# Design review: a nanobody against a TfoX N-terminal domain-containing protein

The target, a TfoX N-terminal domain-containing protein from Alphaproteobacteria: MAVSPEQIEWAKEVFADVPGVTTKKMFGGLSLYSEGTIFAIIGPDEELLLKARDDLAEELQAEGCTQWVYDGHKDKKPTAMPYWTLPDSAMDDPEEAARWARKSLDQNG

The starting nanobody (VHH): QLQLVESGGGLVQPGGSLRLSCEASGFTFRFGSMAWYRQAPGKQRELVAFIYPSGNPNYADSVKGRFTISRDNAKNTVYLQMNSLRPEDTAIYYCAKRSLRRSDGGYDYWGKGTPVTVSS

Predicted starting complex, target first:
Amino acid sequence: MAVSPEQIEWAKEVFADVPGVTTKKMFGGLSLYSEGTIFAIIGPDEELLLKARDDLAEELQAEGCTQWVYDGHKDKKPTAMPYWTLPDSAMDDPEEAARWARKSLDQNG
Amino acid sequence: QLQLVESGGGLVQPGGSLRLSCEASGFTFRFGSMAWYRQAPGKQRELVAFIYPSGNPNYADSVKGRFTISRDNAKNTVYLQMNSLRPEDTAIYYCAKRSLRRSDGGYDYWGKGTPVTVSS
């Protein structure tokens, strides 16, 4: 499914305080970059997910956030993907969302 | 065009109940936080309650325990159940789509309001 213009605008609004946001459409979703480094996606269920591993993933889990688990392989165990939901408060607060994005960018960059 | 249409207001005695509804259109409702505000005559508009897309609510201290905000994403509707109403709850109640705060400023959308009068 193609990502709608409304979803793209929404994701940009959430991350309005992140510098240099660009997007790339992907199959069933959208990838978000800050100055060429990926930090987030919109997944196939229309969820905005932060790229996070290790300590950042643990921090998100402690906030009650949910990890994307891909279960599309018939003969394999589900795969925990390095993508997590944001806390509710961050979805309404571009400064808070940018703080989470900065942590992700620091891991990936 | 973004529209928010409130309904359910009216005259009620102290201790009574009312349920307000707000039907939304013109945006992707499931992504937005929704709120109820109120404004009494001669006073500034104040936040009453808001609800995240997840369904998690937040309340002003003055209504906590008496009011319940909820949402139905299939119907693009947000509700405010108001119990144990008091005369100080008398106001015009406005449904609002919460704007994201931005360094360059944001904006709020809200409807025309539905009046609630709590009187003996």

The site was acidic and largely helical. Binder CDR1 reached target Glu6, Gln7, Trp10, Glu46 and Asp92, CDR2 lay against target Asp88, Ser89 and Asp92, and CDR3 met target Glu13, Val14 and Asp92. Numbering is sequential along each chain and follows no antibody scheme.

The structures were predicted, and every binding outcome was inferred from them rather than measured. Each design was made from and compared with the reference, the best design up to that point.

## The loops around target Asp88, Asp92 and Glu46

The first design put arginine in place of binder Tyr52, whose ring rested on target Asp88, Ser89 and Asp92. It underperformed in silico and gave no reliable binding pose. A positive charge might seem suited to two aspartates, but the shape of tyrosine probably mattered more.

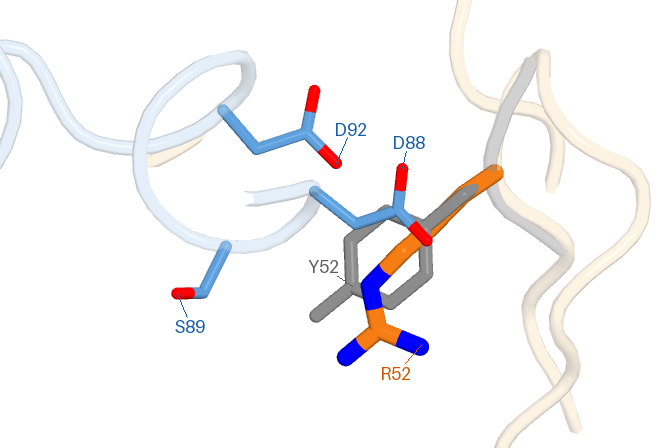
Arginine (orange) in place of Tyr52 (gray), overlaid on the reference pose, with target Asp88, Ser89 and Asp92 in blue. The close-ups each come from a single predicted structure, whose polar contacts are dashed; a bond that most other predictions lack is treated as absent in the text.

The next design combined phenylalanine in place of the same Tyr52 with asparagine in place of Ser33, a CDR1 residue hydrogen-bonded to target Asp92. The pair was predicted to weaken binding, and its placement was uncertain. Either the missing tyrosine hydroxyl or the bulkier side chain at 33 could have been responsible.

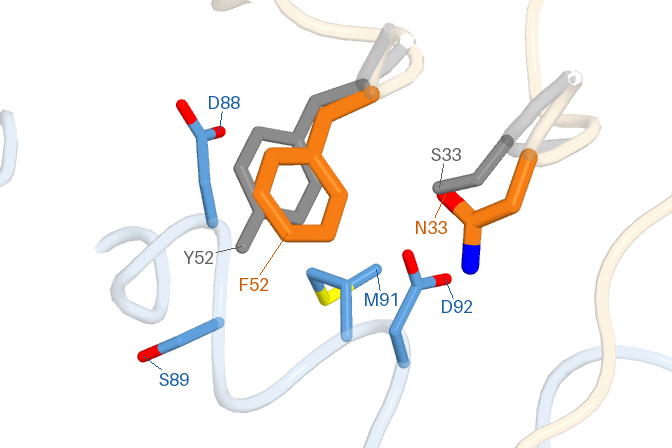
Phenylalanine in place of Tyr52 and asparagine in place of Ser33, overlaid near target Asp88, Ser89, Met91 and Asp92.

Binder Arg30 formed a salt bridge with target Glu46, while binder Leu100 sat against target Glu13, Val14 and Asp92. With asparagine in place of Arg30 and phenylalanine in place of Leu100, the design underperformed in silico. No dependable pose emerged, and the lost charge could not be separated from the added bulk.

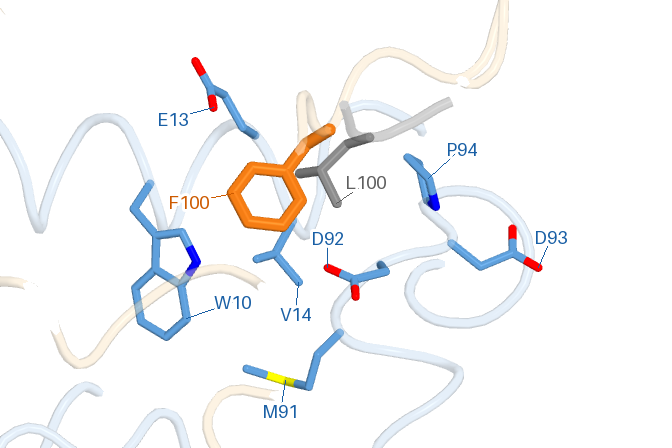
Phenylalanine in place of Leu100, among target residues including Trp10, Glu13, Val14 and Asp92.

Alanine went in place of CDR2's Ser54, which hydrogen-bonded to target Asp88. This edit was predicted to weaken binding. The new contacts could not be trusted, but alanine is serine without its hydroxyl, so that hydrogen bond probably helped hold the loop.

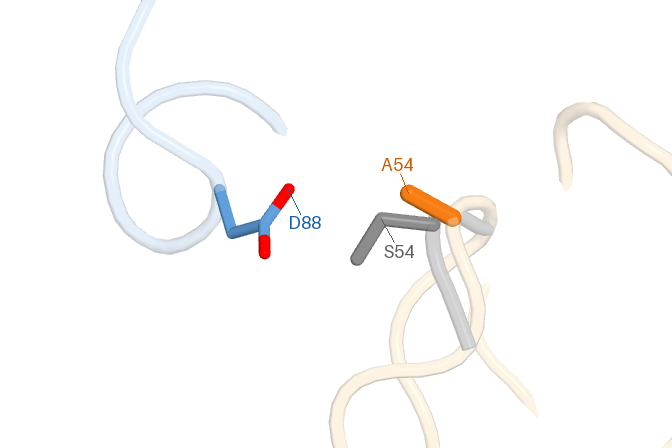
Alanine in place of Ser54, overlaid on the reference pose beside target Asp88.

## The target's first helix and neighbouring Glu46

Binder Phe31 lay against target Gln7 and Trp10. One design carried glycine in its place, along with valine in place of Leu100, the contact with target Val14 and its surroundings. It underperformed in silico, with no convincing pose. Both edits removed nonpolar surface, and glycine may also have loosened CDR1.

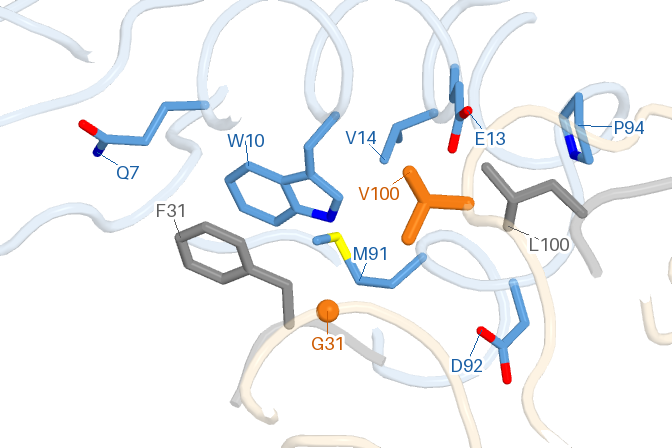
Glycine in place of Phe31 and valine in place of Leu100, overlaid near target Gln7, Trp10, Glu13, Val14 and Asp92.

Valine in place of Leu100 was then tried alone, facing target Glu13, Val14 and Asp92. Binding was again predicted to weaken, and the pose remained uncertain. Valine is shorter and branches next to the backbone, so it probably could not cover the surface that leucine reached.

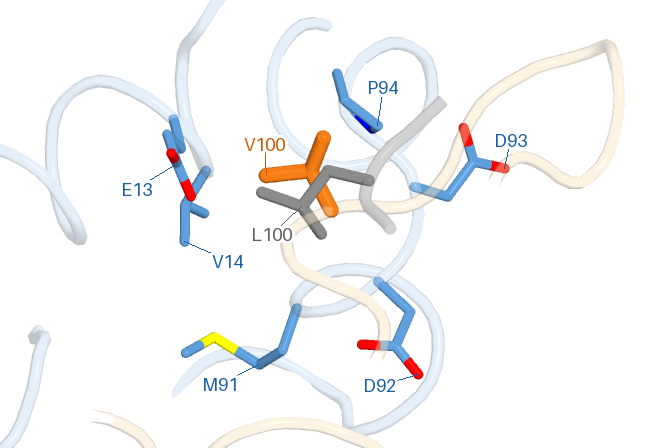
Valine in place of Leu100, overlaid near target Glu13, Val14, Met91 and Asp92.

Another design had glutamate in place of Thr28, which hydrogen-bonded to target Glu6, and tyrosine in place of CDR3's Arg101, which had no consistent target contact. It underperformed in silico and could not be placed reliably. Both edits made the binder more negative, plausibly a drawback at an acidic site.

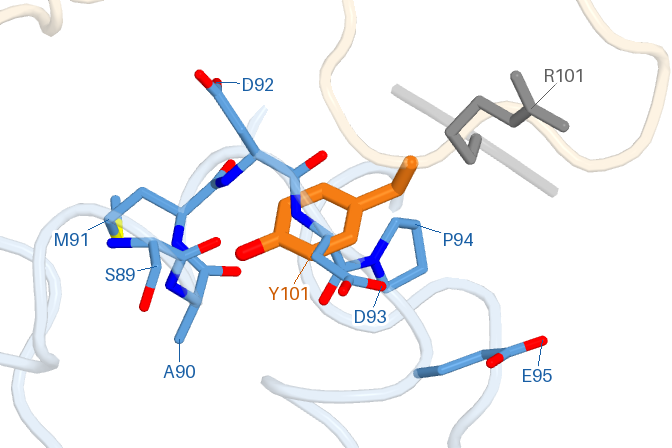
Tyrosine in place of Arg101, overlaid beside the target stretch from Ser89 to Glu95.

Leucine in place of Phe31, the ring on target Gln7 and Trp10, was paired with tyrosine in place of Arg102, which had no regular partner on the target. Together they were predicted to weaken binding. Without a trustworthy pose, the loss of the ring at 31 and of the charge at 102 were both possible causes.

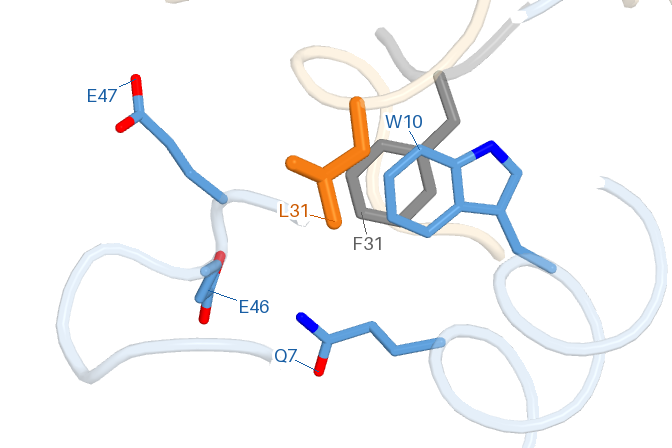
Leucine in place of Phe31, with target Gln7, Trp10, Glu46 and Glu47.

Asparagine in place of Arg30, the salt-bridge partner of target Glu46, returned as a single edit. The design underperformed in silico and yielded no clear pose. A short, neutral amide cannot form that bridge, which suggested that arginine's charge, reach or both mattered.

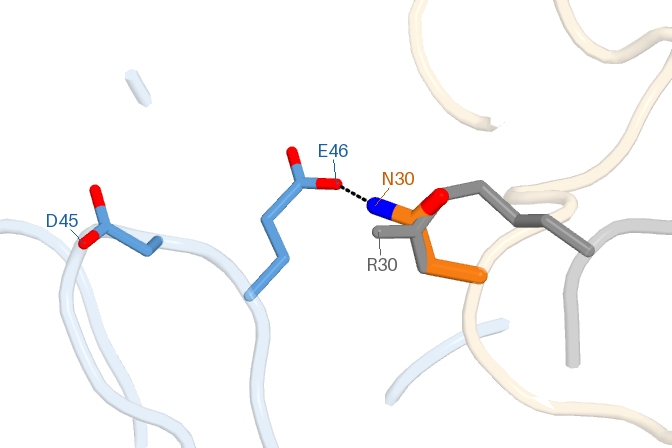
Asparagine in place of Arg30, with target Asp45 and Glu46.

Next came isoleucine in place of Phe31, over target Gln7 and Trp10, and alanine in place of CDR3's Asp108, which made no lasting target contact. The combination was predicted to weaken binding, and its geometry was uncertain. Isoleucine may have matched Trp10 less well than a flat ring, though this design did not separate the edits.

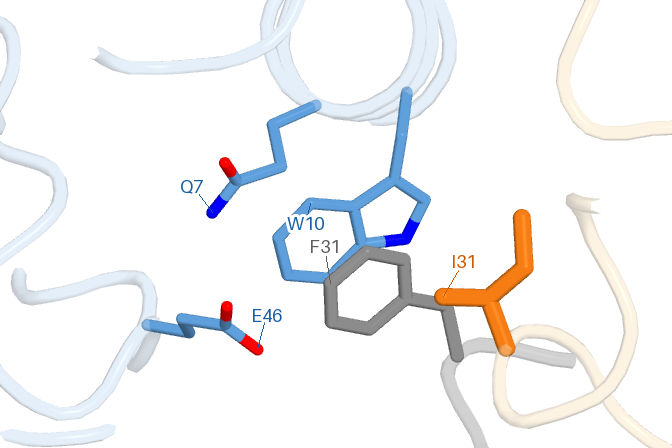
Isoleucine in place of Phe31, overlaid near target Gln7, Trp10 and Glu46.

## Target Glu13, Asp88 and Glu6

The starting nanobody was still the reference when it received tyrosine in place of Gly32 and serine in place of Asn56. The glycine had no stable target contact, and the asparagine hydrogen-bonded to target Asp88. This design far outperformed the start in silico and became the reference. Binder Tyr32 formed a hydrogen bond to target Glu13, while binder Ser56 kept the one to Asp88. The added contact on the helix was a plausible source of the gain, but neither edit was tried alone.

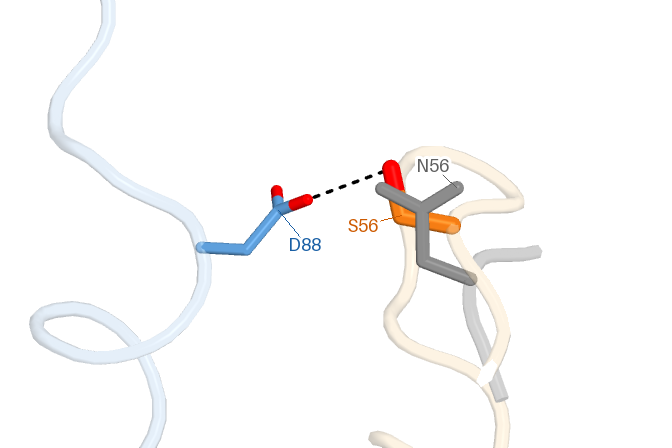
Serine in place of Asn56, with target Asp88.

In CDR1, tyrosine went in place of Phe27, which only grazed target Glu6, and leucine in place of Thr28, which held Glu6 through backbone and side-chain hydrogen bonds. The edits were predicted to strengthen binding, and both were carried forward. Binder Leu28 lay against target Glu6 and Gln7, whereas Tyr27 had no persistent contact. Packing along the carbon stems of those polar side chains may have outweighed the hydrogen bonds, although an indirect effect of Tyr27 was also possible.

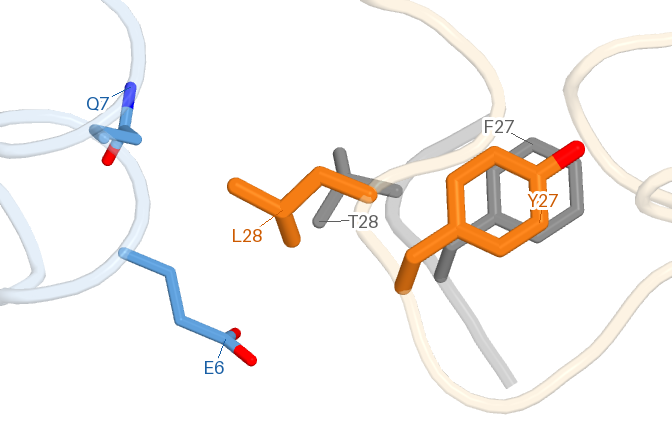
Leucine in place of Thr28 and tyrosine in place of Phe27, with target Glu6 and Gln7.

## CDR3 and the contacts at target Trp10, Asp88 and Glu46

Leucine in place of Gly105 altered a CDR3 position with no consistent target contact. The design performed about level with the reference in silico and was not adopted. The leucine found no partner either. A salt bridge between binder Arg98 and target Asp92 disappeared, apparently at little net cost.

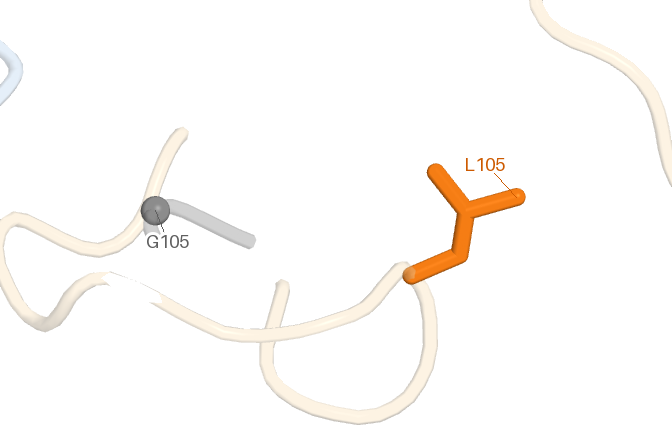
Leucine in place of Gly105, with the earlier binder overlaid on the new pose and no target residue near enough to draw.

Isoleucine in place of Phe31 was next combined with arginine in place of Ser56. In the reference, Phe31 covered target Gln7 and Trp10 and made a backbone hydrogen bond to Trp10, while Ser56 bonded to target Asp88. Binding was predicted to weaken sharply, so the reference stood. Binder Ile31 retained only the packing on Trp10, and neighbouring Tyr32 lost its bond to target Glu13. Binder Arg56 did form a salt bridge with Asp88. Either isoleucine unsettled CDR1 or the long arginine shifted the binder, or perhaps both; the contacts could not decide.

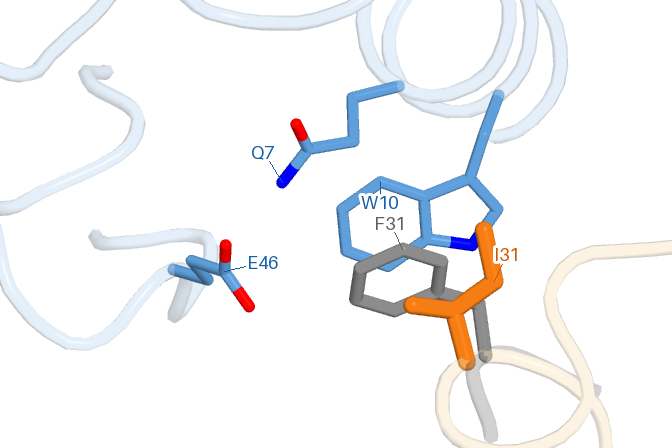
Isoleucine in place of Phe31, with target Gln7, Trp10 and Glu46.

Alanine in place of Asp108, which still had no steady partner on the target, was then tried alone. It outperformed the reference in silico and was kept. Ala108 made no lasting contact itself, but binder Arg102 gained a salt bridge to target Asp17, while those from binder Arg98 to target Asp92 and binder Arg101 to target Glu13 were lost. That exchange did not by itself explain the gain. Removing a negative charge may have eased repulsion or let CDR3 settle differently. The result also cast suspicion on Ile31 in the earlier pairing with this edit, although the background had changed.

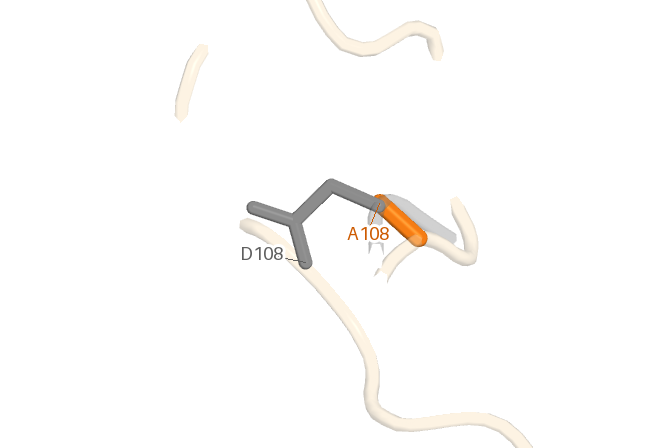
Alanine in place of Asp108, with no target residue near enough to draw.

Tyrosine in place of Arg30 came with arginine in place of Tyr107. Arg30 lay against target Glu46, formed a salt bridge with it and hydrogen-bonded to the backbone of target Asp45, while Tyr107 merely brushed target Asp92. The design underperformed in silico by a wide margin and was dropped. Binder Tyr30 made only a hydrogen bond to Glu46, and Arg107 found no stable partner. Binder Arg98 also lost its hold on target Asp92, as did Arg102 on target Asp17. Both loops thus lost contacts, suggesting that the position of a positive charge mattered even with net charge unchanged.

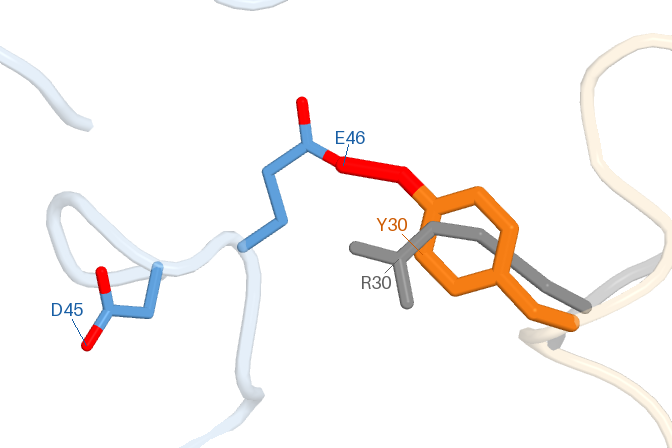
Tyrosine in place of Arg30, with target Asp45 and Glu46.

## The interface as a whole

The best design overall carried Tyr27, Leu28, Tyr32, Ser56 and Ala108. It far outperformed the start in silico, and its interface was predicted with confidence.

Its sequence: QLQLVESGGGLVQPGGSLRLSCEASGYLFRFYSMAWYRQAPGKQRELVAFIYPSGSPNYADSVKGRFTISRDNAKNTVYLQMNSLRPEDTAIYYCAKRSLRRSDGGYAYWGKGTPVTVSS

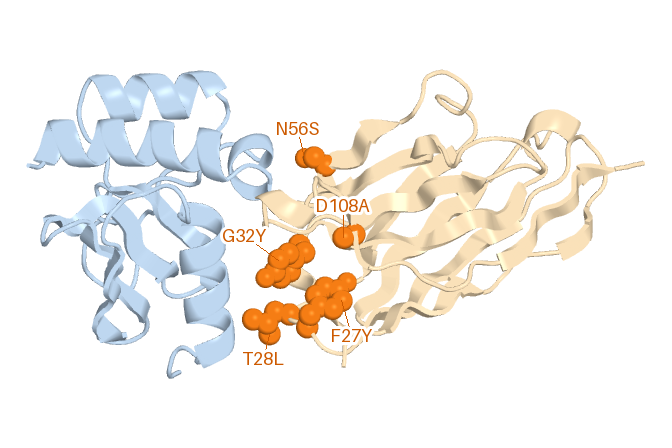
The final complex, with the target pale blue, the binder pale orange and side chains that differ from the start as orange spheres.

On the target's first helix, the predictions favored sizeable side chains that packed well: binder Leu28 on Glu6 and Gln7, aromatic Phe31 and Tyr32 on Trp10, and Leu100 between Glu13, Val14 and the nearby Asp92. Tyr32 also supplied a hydrogen bond to target Glu13. The evidence for binder positions 28, 31 and 32 came only from paired edits.

Around target Asp88 and Asp92, they favored binder Tyr52 flanked by small hydrogen-bond donors, the serines at 33, 54 and 56. Arginine suited particular places: binder Arg30 at target Asp45 and Glu46, Arg98 at target Asp92, and Arg102 at target Asp17 and Glu95. Neutral alanine was preferred to aspartate at binder position 108.

The predictions argued against replacing binder Arg30 or Phe31, shortening Leu100 or removing the hydroxyl of Ser54. Nor did they support putting arginine wherever an acidic residue lay close, since designs with it at binder position 52, 56 or 107 all underperformed in silico, the latter two alongside another edit.